Client: The target is a LysR substrate-binding domain-containing protein, with this sequence: MRIPGQQRRLDPDEVGHRAGVFVEAIRDGDMDLAWSMLSKETRGMRMGVWATRNDIDMQHAYRAAYDSGHPMRDSMLSDFRTTVLRNWPLEDLSDLGVAPTNYVDDDHAFAFLPFGMTENATRTVHRRLMSGIILPMLWESGQWQVDLPSWRFMEVEPQG

The starting minibinder is: MTVARKLRAKRAEFLRTRDLEINKDASALAQQLYREAPGDEDKREEARKFFPLVGEFYFELRQ

Predicted starting complex, target first:
């Protein structure tokens, strides 16, 4: 009965494609799409941090996270995008490749998006600084979602 | 009793009861813990781990 979703789950290219779409959405400012591609746990963590920084009740905050029409949603999405770009500046989100998927189990995988598939991929000495973006991925509600339960590295101030 | 201890107690009670008022109390404690702990990553992580439970709970209530 339900065949296409199951095939996409097991398709070795699907995880990387989803991760690529997520990164491109961040780069291009399509933040509703990027948000929709986060796991529930990751959305909850980002929502809570944003709400607390801005003195917003969690009752109001959750509505921004789950209702695309909510008045505070753009503030939340801007906070999320700014946090991502602090760790992966726009130039790092350009020209990404897709490596084969590393499955942990049926519901967990790591997507690897190498930087500079043309030039940087051939310069192994320079790859020591940053070889690509690794995104933990979770099969959730019929989709491979970006699952970053350790968002705390995204909250570290660039300078102390 | 510290905010972190209060949060742990409220979190445990919320997980057992799934009660709305306990969730509101725990949410407020989690936000307070996060605000009080600049530079204390263990406390901030404890608060952050509770935030998804709040979102999931309110989302379930909308259903």
């Amino acid at each position: 009965m339900r065949i296409p979703g199951q095939q996409r789950r097991l398709d070795p290219d699907e995880v990387g494609h989803r991760a690529g779409v997520f990164v491109e959405a961040i780069r291009d400012g399509d933040m509703d799409l990027a948000w929709s591609m986060l796991s529930k746990e990751t959305r909850g963590m980002r929502m809570g941090v944003w709400a607390t920084r801005n003195d917003i009740d969690m009752q109001h905050a959750y509505r921004a996270a789950y209702d695309s029409g909510h008045p505070m949603r753009d503030s939340m999405l801007s906070d999320f995008r700014t946090t991502v770009l602090r760790n992966w500046p726009l130039e790092d989100l350009s020209d990404l490749g897709v490596a084969p998927t590393n499955y942990v189990d049926d519901d967990h995988a790591f997507a690897f998006l190498p930087f500079g598939m043309t030039e940087n991929a051939t310069r192994t000495v320079h790859r020591r600084l940053m070889s690509g973006i690794i995104l933990p991925m979770l099969w959730e509600s019929g989709q491979w979602q970006v699952d970053l339960p350790s968002w705390r590295f995204m909250e570290v101030e660039p300078q102390g | 009793m510290t905010v972190a201890r209060k949060l742990r107690a409220k979190r445990a009670e919320f997980l057992r009861t799934r009660d709305l008022e306990i969730n509101k109390d725990a949410s407020a404690l989690a936000q307070q813990l996060y605000r009080e702990a600049p530079g204390d990553e263990d406390k901030r992580e404890e608060a952050r781990k509770f935030f998804p439970l709040v979102g999931e709970f309110y989302f379930e209530l909308r259903q």

Consultant: All the structures and binding effects discussed here are computed predictions, and none is a measurement.

Client: What does K to A at position 49 of the binder do?

Consultant: It probably underperforms in silico, so the start remains the running best. This helix 3 residue only grazes the target's M45, whether lysine or alanine, and the contacts don't explain the likely loss.

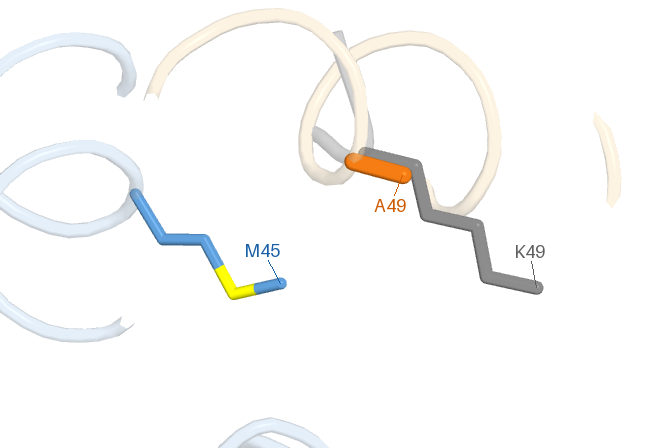
K to A at position 49 is shown near target M45, with the old side chain gray, the new one orange and target residues blue. Only one of the repeated predictions is pictured each time, with dashes for its possible hydrogen bonds; the text goes by what most predictions agree on, which may be fewer bonds.

Client: And R to D at position 62?

Consultant: Predicted affinity is higher, and this variant becomes the running best. The arginine, in helix 3, simply rests against the target's Y62. Aspartate keeps that contact, adds a hydrogen bond to the tyrosine and forms a salt bridge with the target's R63. The binder's Y58 also gains contact with target M58. A negative charge plausibly suits the neighborhood of R63 better than a positive one.

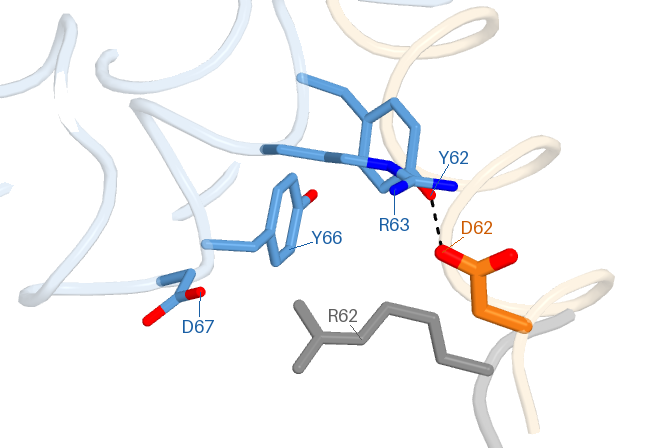
R to D at position 62 is shown with target Y62, R63, Y66 and D67.

Client: With D62 in place, how does Q to M at position 31 fare?

Consultant: It is predicted to bind far more weakly. The binder's Q31, in helix 2, lies against target T52 and M58, and hydrogen bonds to T52 and the backbone of I56. Methionine has similar reach but lacks the amide, which may be the problem. The variant has no reliable placement on the target, so its contacts are unknown.

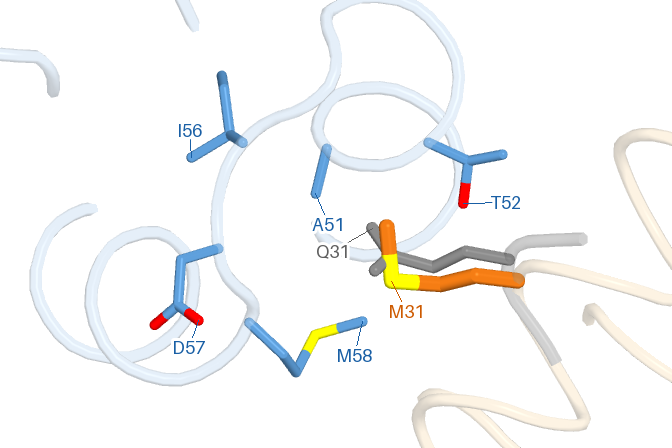
Q to M at position 31 is shown with target T52, I56 and M58.

Client: What about Q to F at position 31?

Consultant: This also underperforms by a wide margin in silico, with no dependable bound structure. A phenyl ring cannot supply glutamine's hydrogen bonds, and greater hydrophobic surface apparently doesn't compensate.

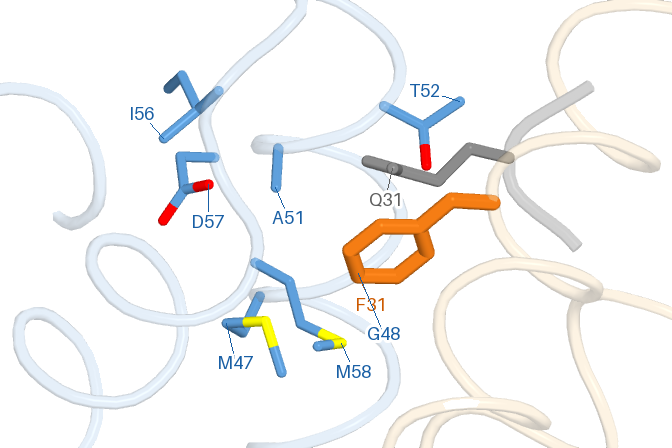
Q to F at position 31 is shown with target A51, T52, I56 and M58.

Client: How about Y to F at position 34?

Consultant: That mutation is expected to hurt, so tyrosine stays. Either ring reaches from helix 2 to the target's V49 and T52. The tyrosine hydrogen bonds to target E155 in the starting model, which suggests a role for its hydroxyl. That bond is absent in the running best, however, so the explanation is tentative.

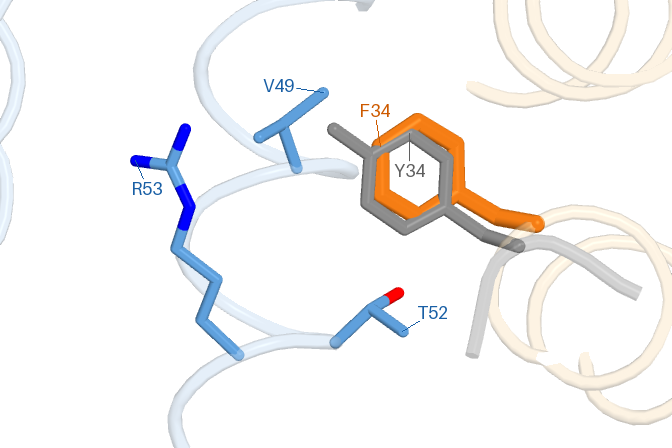
Y to F at position 34 is shown with target V49, T52 and R53.

Client: What happens with F to I at position 51?

Consultant: Predicted affinity is far lower. The binder's F51, in helix 3, sits against target G48, V49 and M58. Glycine has no side chain, so G48 leaves room on the target helix for a broad, flat ring. Isoleucine is shorter and branches near the backbone, and probably covers that patch poorly, though no trustworthy complex emerges to confirm it.

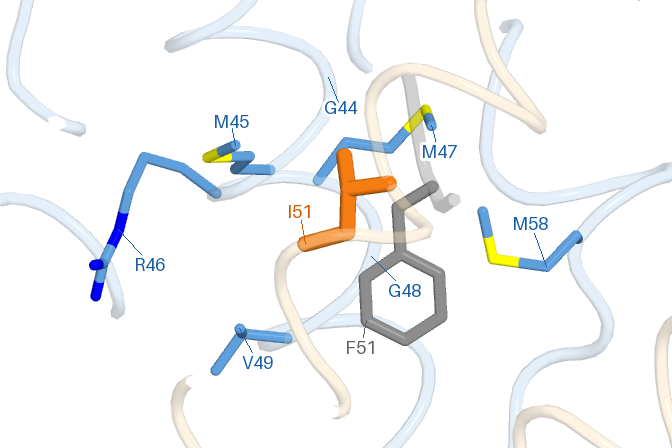
F to I at position 51, laid onto the earlier design's pose, is shown with target G48, V49 and M58.

Client: And F to L at position 51?

Consultant: It too is predicted to bind far more weakly, and its position on the target is uncertain. Leucine is hydrophobic and well suited to helices, so those properties seem insufficient without the ring's size and shape.

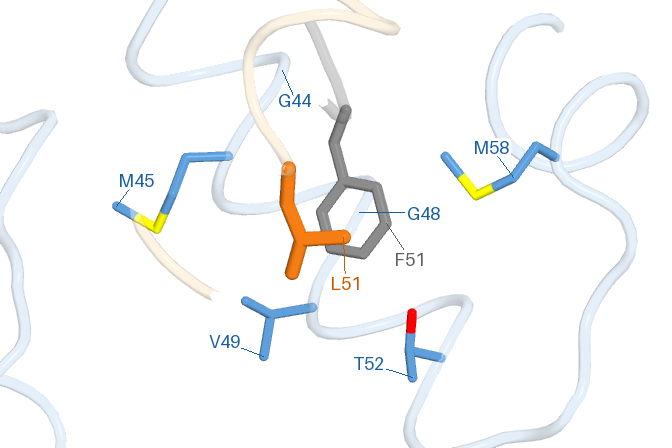
F to L at position 51 is shown with target G48, V49, T52 and M58.

Client: What does S to L at position 27 do?

Consultant: It is expected to hurt badly. The small serine in helix 2 fits against the target's M58, while the leucine variant finds no convincing docking arrangement. Binder Q31, F51 and V54 also gather around that methionine, so there may be no room for a bigger side chain.

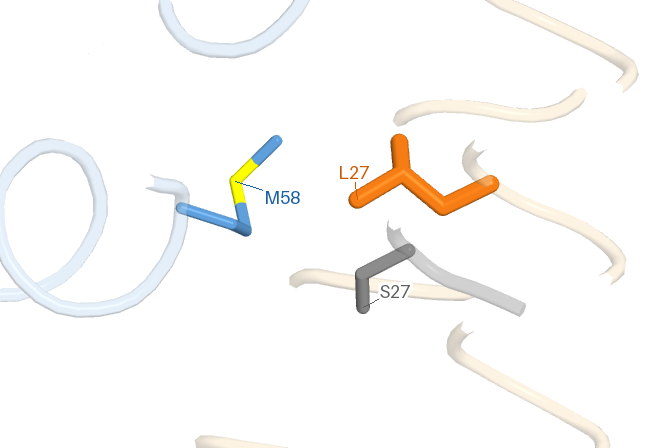
S to L at position 27 is shown with target M58.

Client: Suppose R to M at position 35 comes together with D to E at position 62?

Consultant: The pair underperforms in silico, and neither mutation is kept. Methionine at 35, in helix 2, touches target T52 as arginine does. Glutamate at 62 retains the contact and hydrogen bond with target Y62 but loses the salt bridge to R63. Elsewhere, binder Y34 gains a hydrogen bond to target E155, and binder R44 a salt bridge to target E157. The longer acid may place its charge less well, but the effects of the two mutations can't be separated.

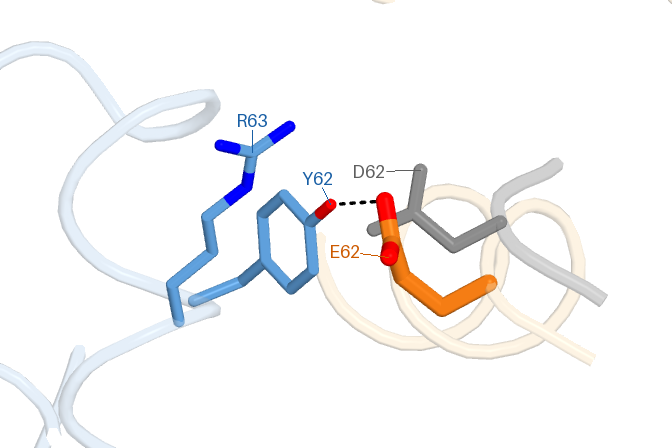
D to E at position 62 is shown with target Y62 and R63.

Client: How does F to E at position 51 compare with the running best?

Consultant: Its predicted affinity is far lower, and the binding mode is unresolved. Glutamate would put a charge where the ring meets the target's nonpolar V49 and M58, and burying an unpaired charge is usually costly.

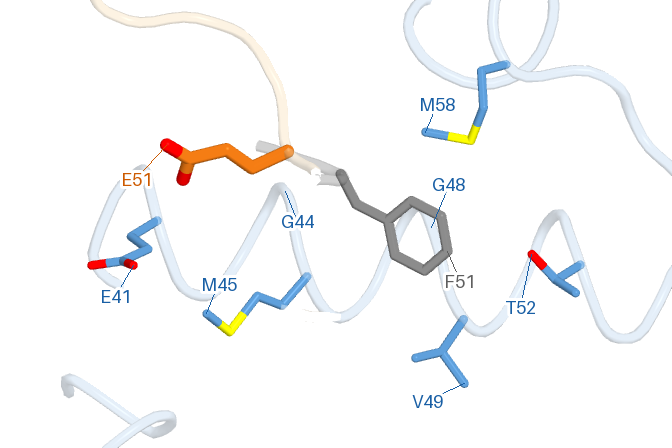
F to E at position 51, laid onto the earlier design's pose, is shown with target G48, V49 and M58.

Client: What about D to E at position 25 together with G to A at position 55?

Consultant: This variant is predicted to bind far more tightly, and both mutations join D62 in the running best. Position 25, in helix 2, makes no consistent contact with the target as either acid. In helix 3, glycine at 55 lightly brushes target M47, Y62 and Y66, and alanine brushes M58 as well. Its methyl group may steady the helix and fill a little space. Still, the contacts change too little to explain so large a gain, and neither mutation can be credited alone.

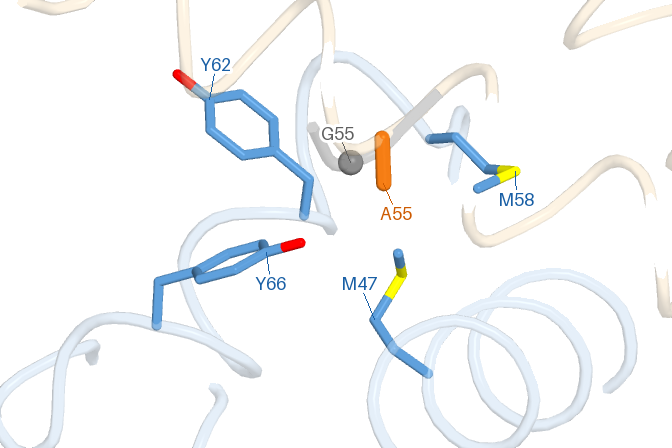
G to A at position 55 is shown with target M47, M58, Y62 and Y66.

Client: On that background, what does Q to I at position 31 do?

Consultant: It underperforms severely in silico and cannot be placed with confidence. Like methionine and phenylalanine, isoleucine cannot reproduce the hydrogen bonds to target T52 and the I56 backbone. Three differently shaped hydrophobic residues faring alike point to the amide as the important feature.

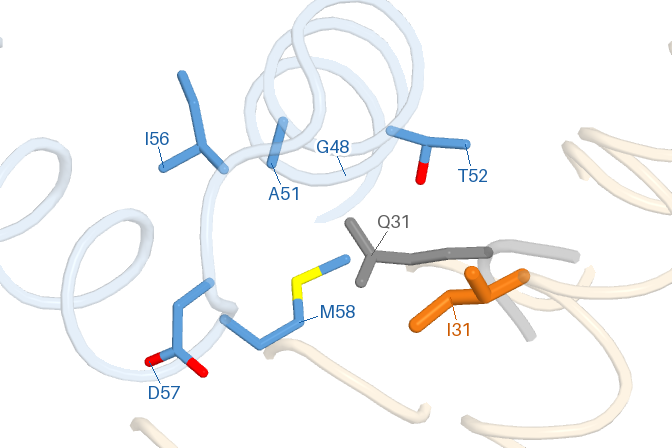
Q to I at position 31 is shown with target T52, I56 and M58.

Client: And E to R at position 56?

Consultant: Much weaker binding is predicted. In the running best, this helix 3 glutamate forms a salt bridge with the target's K40. Arginine loses it and only skims target Y66. Reversing the charge probably removes an attraction and may introduce repulsion from the lysine.

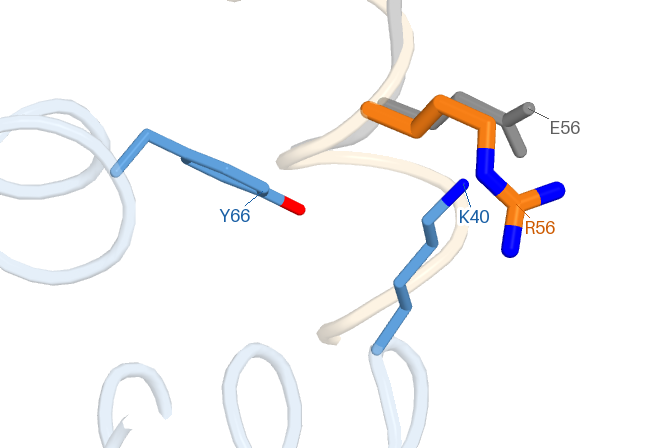
E to R at position 56 is shown with target K40 and Y66.

Client: What comes of P to A at position 52?

Consultant: It outperforms the running best in silico and is carried forward. Proline contacts target E41 and G44, whereas alanine keeps only E41. Meanwhile, binder A55 settles against target M47, and binder Y58 loses its contact with target M58. Proline lacks a backbone NH and can distort a helix, so the gain may come from a more regular helix 3 that sits a little differently.

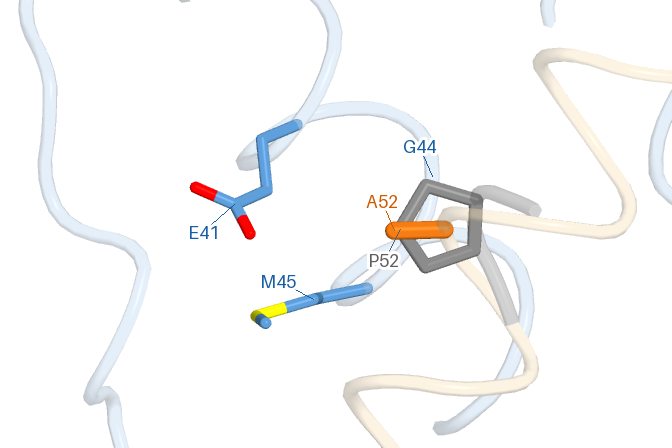
P to A at position 52 is shown with target E41, G44 and M45.

Client: How does D to G at position 62 fare?

Consultant: Predicted affinity is lower, so aspartate stays. Glycine has no lasting contact with the target, giving up the packing and hydrogen bond with Y62 and the salt bridge with R63. This suggests that aspartate contributes something of its own, beyond replacing the original arginine.

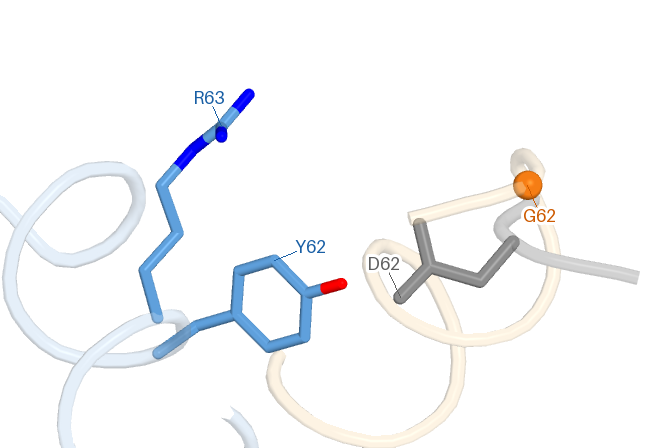
D to G at position 62 is shown with target Y62 and R63.

Client: And F to A at position 51?

Consultant: It is expected to hurt greatly, and no well-defined complex results. A methyl group presumably cannot span target G48, V49 and M58 as the ring does, which fits the other substitutions here.

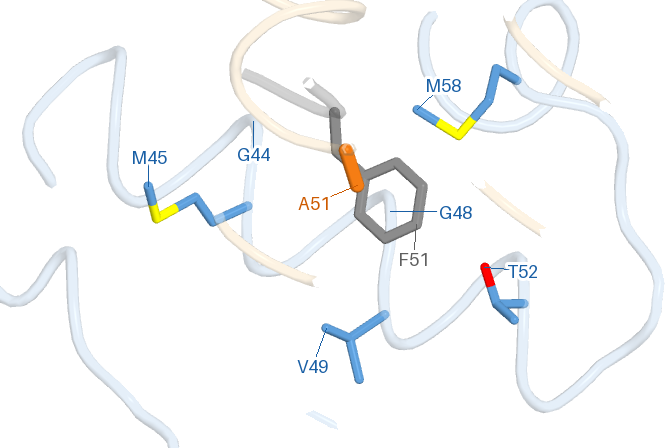
F to A at position 51, laid onto the earlier design's pose, is shown with target G48, V49 and M58.

Client: Which design ranks best overall?

Consultant: The one combining D to E at position 25, P to A at position 52, G to A at position 55 and R to D at position 62. It is predicted to bind far more tightly than the start, with a confidently modelled interface. Its sequence is: MTVARKLRAKRAEFLRTRDLEINKEASALAQQLYREAPGDEDKREEARKFFALVAEFYFELDQ

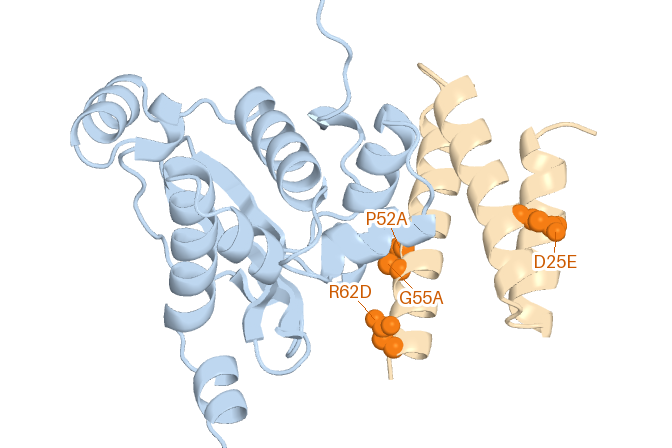
The whole final complex is shown with the target pale blue, the binder pale orange and the side chains that differ from the start as orange spheres.

Client: So what does this target want from a binder?

Consultant: The predictions favor a close fit of binder helices 2 and 3 around the target's V49, T52 and M58. At the center, they favor phenylalanine at binder position 51, glutamine's hydrogen-bonding amide at 31, a small residue such as serine at 27, and tyrosine over phenylalanine at 34.

Around that core, they favor acids facing the target's bases: binder D62 for target R63, and binder E56 for target K40. Within helix 3, alanine is preferred to proline at 52, and alanine at 55 is favored in combination with glutamate at 25. The final model also pairs binder R48 with target E155 and sets binder Y58 and F59 against target Y62, though no variant probes those positions.

The changes to avoid, on these predictions, are hydrophobic replacements at 31, loss of the ring at 51, added bulk at 27, a positive charge at 56 or 62, and removal of the side chain at 62.